The target is a UPF0506 domain-containing protein from Digenea, the parasitic flukes, and the sequence shown may be just one domain of it.

Target sequence: MQFTQTTSIFTALLMLLVVSNTERCGQLGEKCSRFYKDQLPCCWPNKCQQVDEYTGKCVTCIKTDEFCVDSSECCSKSCHLYLCT

The design to be modified is a 75-residue helical minibinder: GESAEEIVKRFGKEKLEKMKKEAGKKGKNPEDEKKIEKMERAIEIFANLFKDVDDVSEEEIKEALEKFLDKFVKA

A model of the two together, with the target as the first chain:
Amino acid sequence: MQFTQTTSIFTALLMLLVVSNTERCGQLGEKCSRFYKDQLPCCWPNKCQQVDEYTGKCVTCIKTDEFCVDSSECCSKSCHLYLCT
Amino acid sequence: GESAEEIVKRFGKEKLEKMKKEAGKKGKNPEDEKKIEKMERAIEIFANLFKDVDDVSEEEIKEALEKFLDKFVKA
């Protein structure tokens, strides 16, 4: 009994799903967003630096006066009132 | 008393009204309308961040809001 044809179709469908799912995070310099549900996060340990209402960029640390929720995200290691100090 | 979220909305509304007044002097302009829409959305986003924030002065909130808007709604 040969399953090669059905296995290949199933494997191809799985590969399509895996490919779609394996790119779940942005690399350094790629787009991200913190304010939209459908945006990709940045791959750990990179942080999403929100550039404007719609878009952000993945960075190694978030710059002064840029949006943050946690102090560890900031280049300064200090987040005050949702802005890096 | 007034919550931090309400304070953000109040200061945001003041800045928004100034922007609308300045745009009105020039007449209707699509670029100004887009800027106003971006400002409205930015204020709402920032205000939502302050729903559970306590023990912050109005002056600190105003300063933070101005910095946030400068970054998100570039002139």

The site on the target combines a short strand, Q50 to D52, with loops carrying aromatic and aliphatic side chains (F35, Y36, Y54, F67, L81, Y82, L83), acids (E53, D65, E66) and H80. The binder meets it with helix 2, helix 3 and the loop between them. All structures and changes in binding described here come from prediction, and none from laboratory measurement. Each step alters the parent, the best design up to that point.

## Step 1: K34E and F50M

With K34E and F50M, predicted binding comes out stronger than for the starting design. Both sit in helix 2. Position 34 makes no steady contact with the target before or after its charge is reversed. F50 lies against the target's L81 and Y82, whereas the flexible methionine keeps only L81, and the binder's R41 loses its hydrogen bond to the target's Y36. These losses do not explain the gain, and neither change can be credited alone. Both are carried forward.

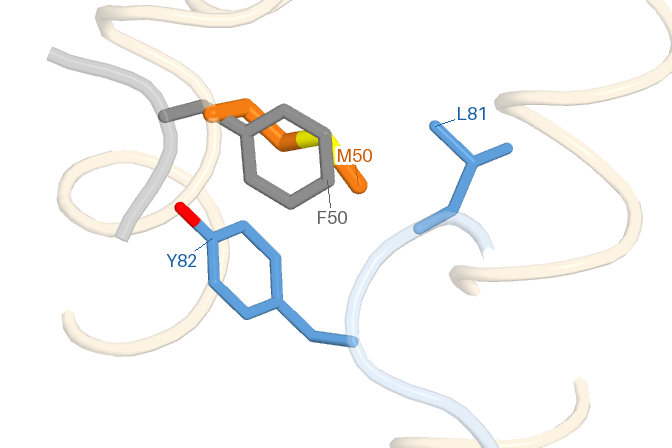
F50M beside the target's L81 and Y82, with the old side chain gray, the new one orange and target residues blue. These views use one predicted model apiece and draw its polar contacts as dashes; the text counts only contacts that most of the models share.

## Step 2: K67R

Upon K67R, the modelled complex forms less readily. The helix 3 lysine rests against the target's D65 and L83 and forms a salt bridge with D65. Arginine keeps the bridge and adds a hydrogen bond to the backbone of the target's C84, but gives up the packing. The binder's F72 also loses the target's E53. Charge alone seems insufficient here, so K67 stays.

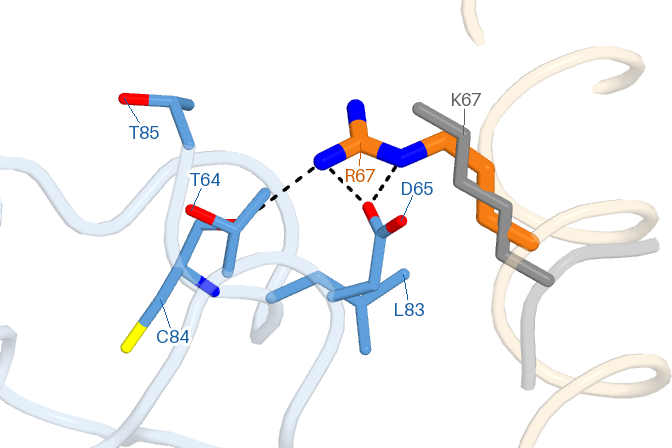
K67R with the target's D65, L83 and C84.

## Step 3: E60K and F72L

For the E60K and F72L variant, the predicted affinity declines. In helix 3, E60 hydrogen-bonds to the target's H80, while lysine only grazes the target's L81. F72 spans the target's F35, Q50, D52 and E53, of which the shorter leucine reaches just F35 and D52. Either loss could be responsible, and neither change is kept.

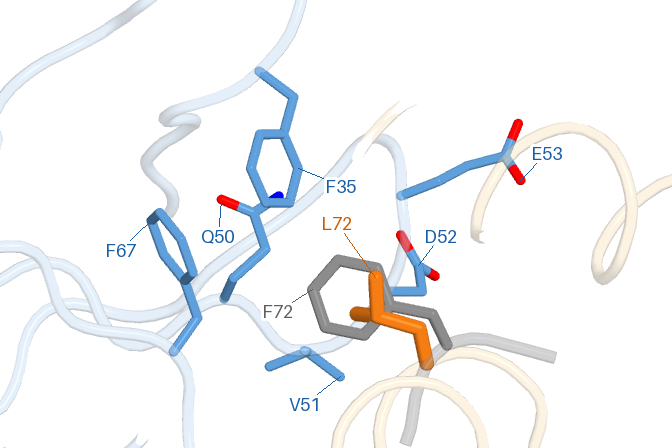
F72L with the target's F35 and Q50 to E53.

## Step 4: F72Y

With F72Y, computed binding is weaker than for the parent. Tyrosine lies against the target's Q50, V51, D52 and F67, and hydrogen-bonds to its E66 and the backbone of its F67. The binder's K38 also gains the target's E53. Yet the ring leaves the target's F35 and E53, suggesting that satisfying the hydroxyl draws it from a better position. The change is dropped.

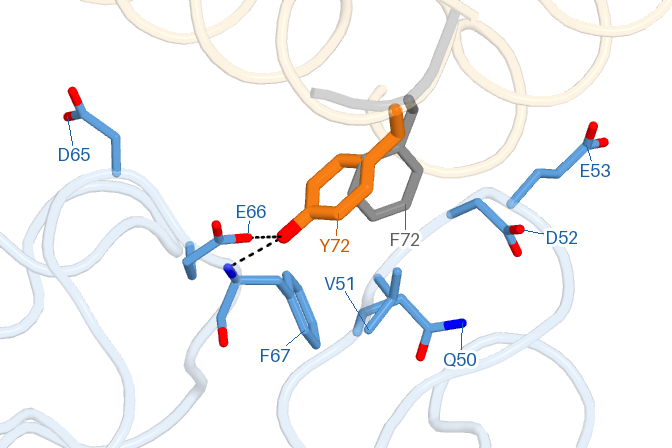
F72Y with the target's Q50 to D52, E66 and F67.

## Step 5: K67Y

Upon K67Y, the complex is predicted to form far less readily. No reliable binding arrangement emerges, so the new contacts are unknown. Tyrosine cannot supply lysine's salt bridge to the target's D65, and its rigid ring may fit poorly beside the target's L83. Lysine remains.

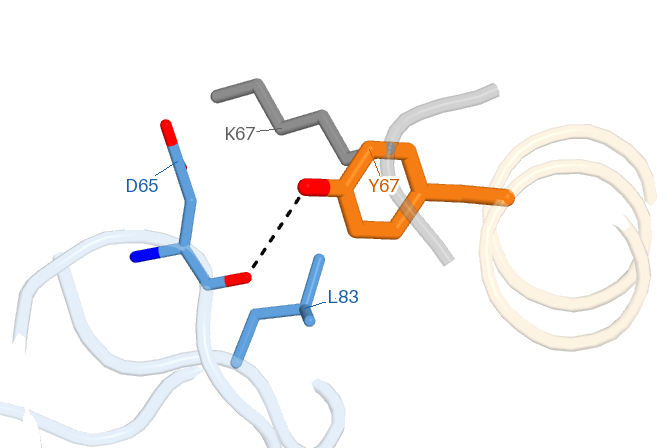
K67Y with the target's D65 and L83.

## Step 6: L49V

For L49V, the expected affinity falls sharply, and the binder cannot be placed with confidence. In helix 2, L49 packs against the target's F67 and Y82 and shares a backbone hydrogen bond with Y82. Valine is shorter and less suited to helices, so it may both miss the rings and disturb that bond. Leucine is retained.

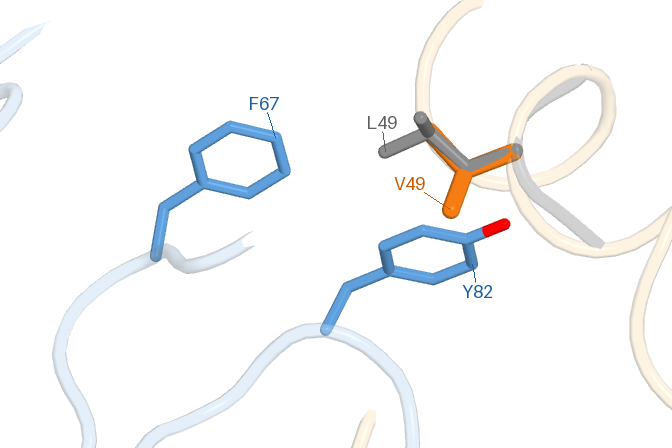
L49V, laid onto the parent's pose, with the target's F67 and Y82.

## Step 7: V56I

With V56I, predicted binding comes out weaker, and its geometry is uncertain. V56 sits in the loop between helices 2 and 3, touching the target's L81. Isoleucine adds just one carbon, which hints that space here is tight. The parent is unchanged.

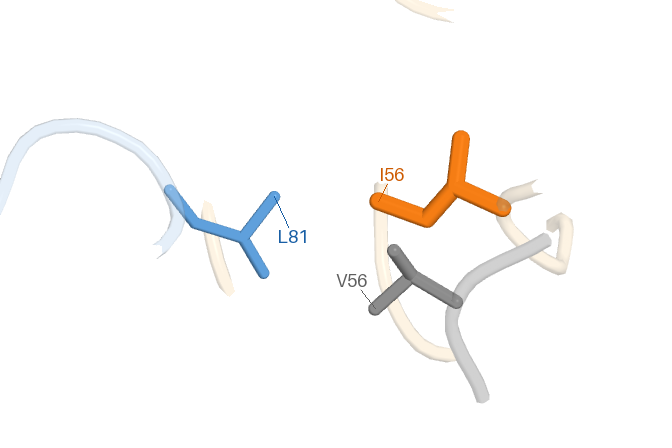
V56I beside the target's L81.

## Step 8: F68L

Upon F68L, the modelled complex forms about as readily as before. This helix 3 position trades the target's F35 for its L83. Meanwhile the binder's F46 and F72 gain the target's F67, and the binder's V53 gains L81. The hydrophobic contacts appear to redistribute at little cost, but with no advantage, F68 stays.

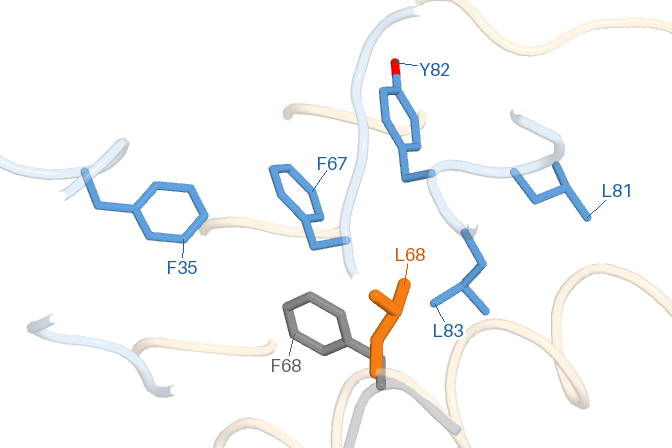
F68L with the target's F35, F67 and L83.

## Step 9: F68N

For F68N, the predicted affinity declines. Asparagine exchanges packing against the target's F35 for a hydrogen bond to the backbone of its Y82. The binder's K38, F46 and V53 pick up the target's Y54, F67 and L81, respectively. However, the binder's R41 loses its packing and salt bridge with E53, and its E60 loses the bond to H80. Since leucine is tolerated, position 68 seems to need hydrophobicity more than a ring. The change is discarded.

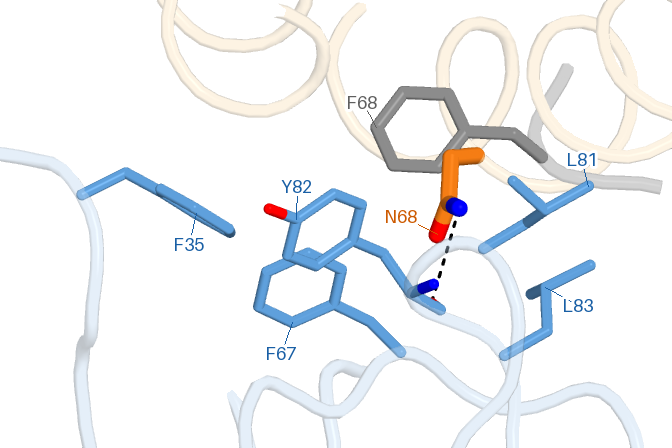
F68N with the target's F35 and Y82.

## Step 10: M50T and V56I

With M50T and V56I, computed binding is weaker than for the parent. Both original residues pack against the target's L81. The small, polar threonine merely brushes the target's Y82, and isoleucine hardly reaches L81. The binder's L49 loses both its interactions with Y82, and its E60 loses H80, despite new contacts from the binder's F46, F68 and K71. V56I is unfavorable by itself, so threonine's share is unclear. Neither is kept.

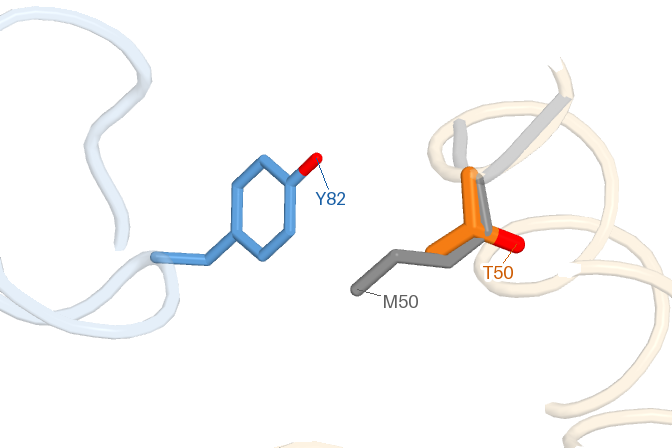
M50T near the target's Y82, with the old binder laid onto the new pose.

## Step 11: I61Y and A64F

Upon I61Y and A64F, the complex is expected to form far less readily, and no dependable pose is found. In helix 3, I61 lies at the fringe of the target's L81, while A64 packs directly against it. Two added rings probably crowd this spot, though either might suffice. Both are rejected.

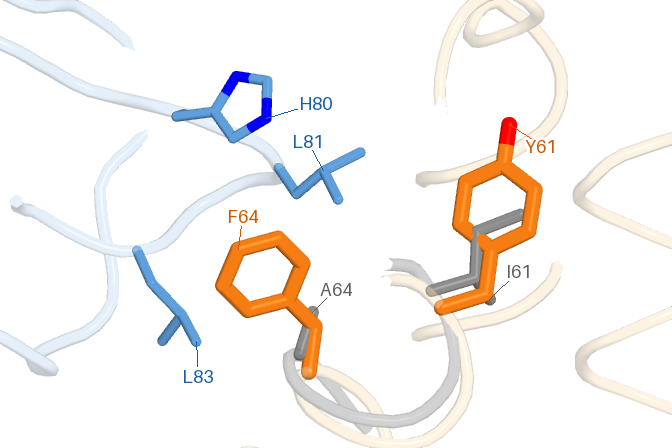
I61Y and A64F with the target's H80, L81 and L83.

## Step 12: F72M

For F72M, the predicted affinity improves greatly. Methionine keeps phenylalanine's contacts with the target's F35, Q50 and D52 and gives up E53, so the contacts alone do not explain the gain. Its unbranched, flexible chain may follow this surface better than a rigid ring or branched leucine. The variant becomes the parent.

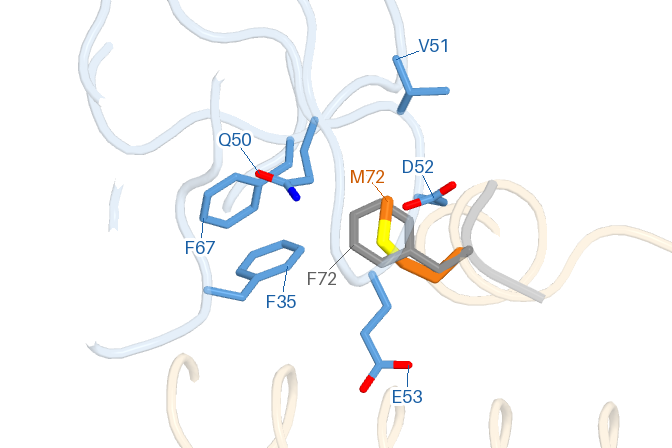
F72M with the target's F35 and Q50 to E53.

## Step 13: A42R

With A42R, modelled binding comes out much weaker. The helix 2 alanine has no steady contact with the target. Arginine packs against the target's E53 and forms a salt bridge with it, but the binder's R41 loses its own packing there. The adjacent arginines may compete for one acid, although that hardly accounts for so large a drop. Alanine stays.

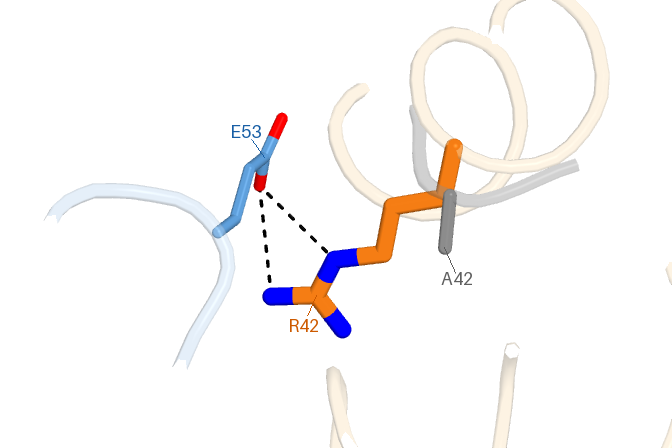
A42R beside the target's E53.

## Step 14: V56A

Upon V56A, the predicted complex forms more readily. Alanine still touches the target's L81, which the binder's V53 now reaches too, and the binder's M50 gains the target's Y82. The bond from the binder's E60 to H80 is lost, as is the contact of its M72 with Q50. A smaller side chain plausibly lets the loop settle closer around L81. The change is carried forward.

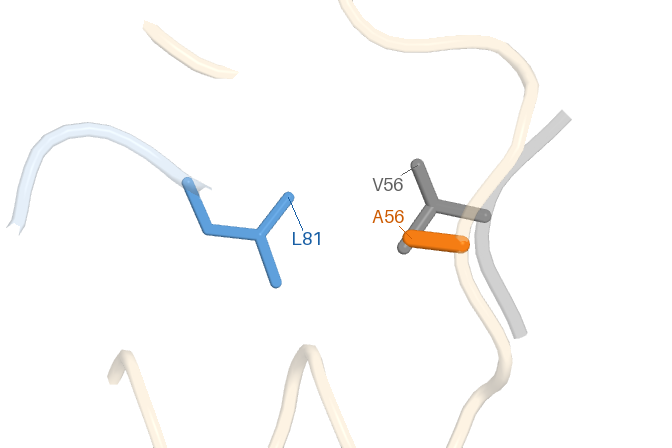
V56A beside the target's L81.

## Step 15: I45T

For I45T, the computed affinity declines. In helix 2, isoleucine packs against the target's F35, which the smaller, polar threonine scarcely touches. The binder's F68 gains the target's F67 and its M72 regains Q50, apparently without making up for the exposed ring. I45 is retained.

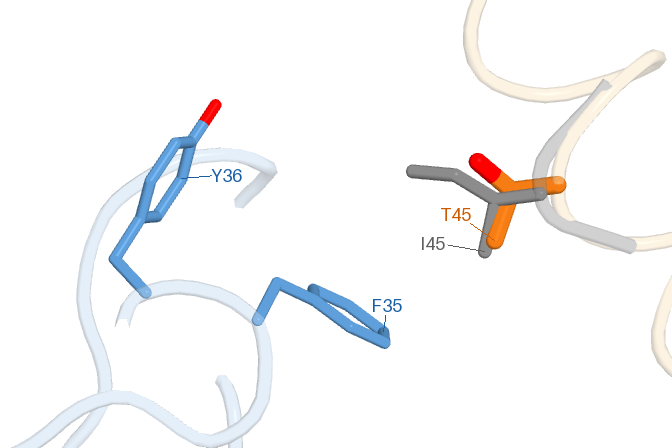
I45T with the target's F35 and Y36.

## Step 16: A56L

With A56L, predicted binding is far weaker than for the parent, and no convincing pose results. Alanine fits against the target's L81, where leucine probably takes too much room. This agrees with the series at position 56: alanine fares better than valine, and isoleucine worse. Alanine remains.

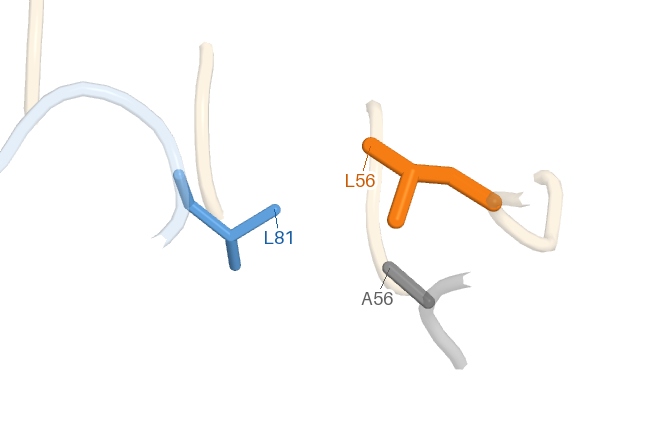
A56L beside the target's L81.

## The resulting design

The best design comes from step 14 and carries K34E, F50M, V56A and F72M. It is predicted to bind far better than the starting design, with a confidently modelled interface.

Final sequence: GESAEEIVKRFGKEKLEKMKKEAGKKGKNPEDEEKIEKMERAIEIFANLMKDVDDASEEEIKEALEKFLDKMVKA

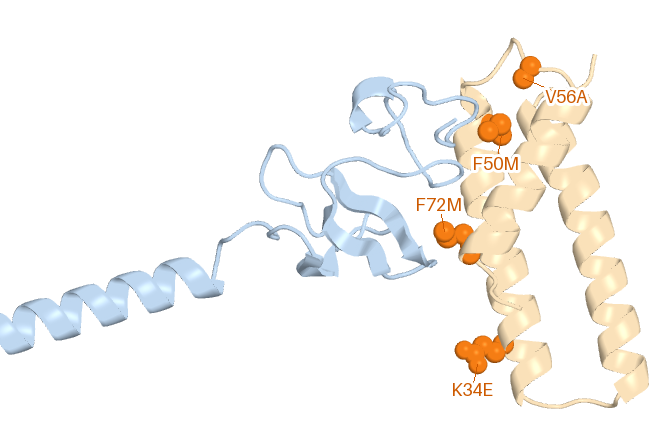
The final complex, with the target pale blue, the binder pale orange and the side chains that differ from the start as orange spheres.

## What this target asks of a binder

The predictions favor close, uncrowded packing around the target's L81, supplied by the binder's M50, V53, A56 and A64. Position 56 does best when small, and aromatic rings at 61 and 64 together are disfavored. The target's F67 and Y82 are better served by leucine at binder position 49 than by valine.

At the target's F35, the models favor hydrophobic partners: isoleucine at binder position 45, phenylalanine or leucine at 68, and flexible methionine at 72, the largest gain traced to a single change.

The target's acids E53, D65 and E66 pair with the binder's R41, K67 and K71, respectively. Of these only position 67 is varied, and lysine is preferred there to arginine or tyrosine. The predictions argue against a second arginine at 42, and against polar replacements that gain hydrogen bonds at the expense of existing packing.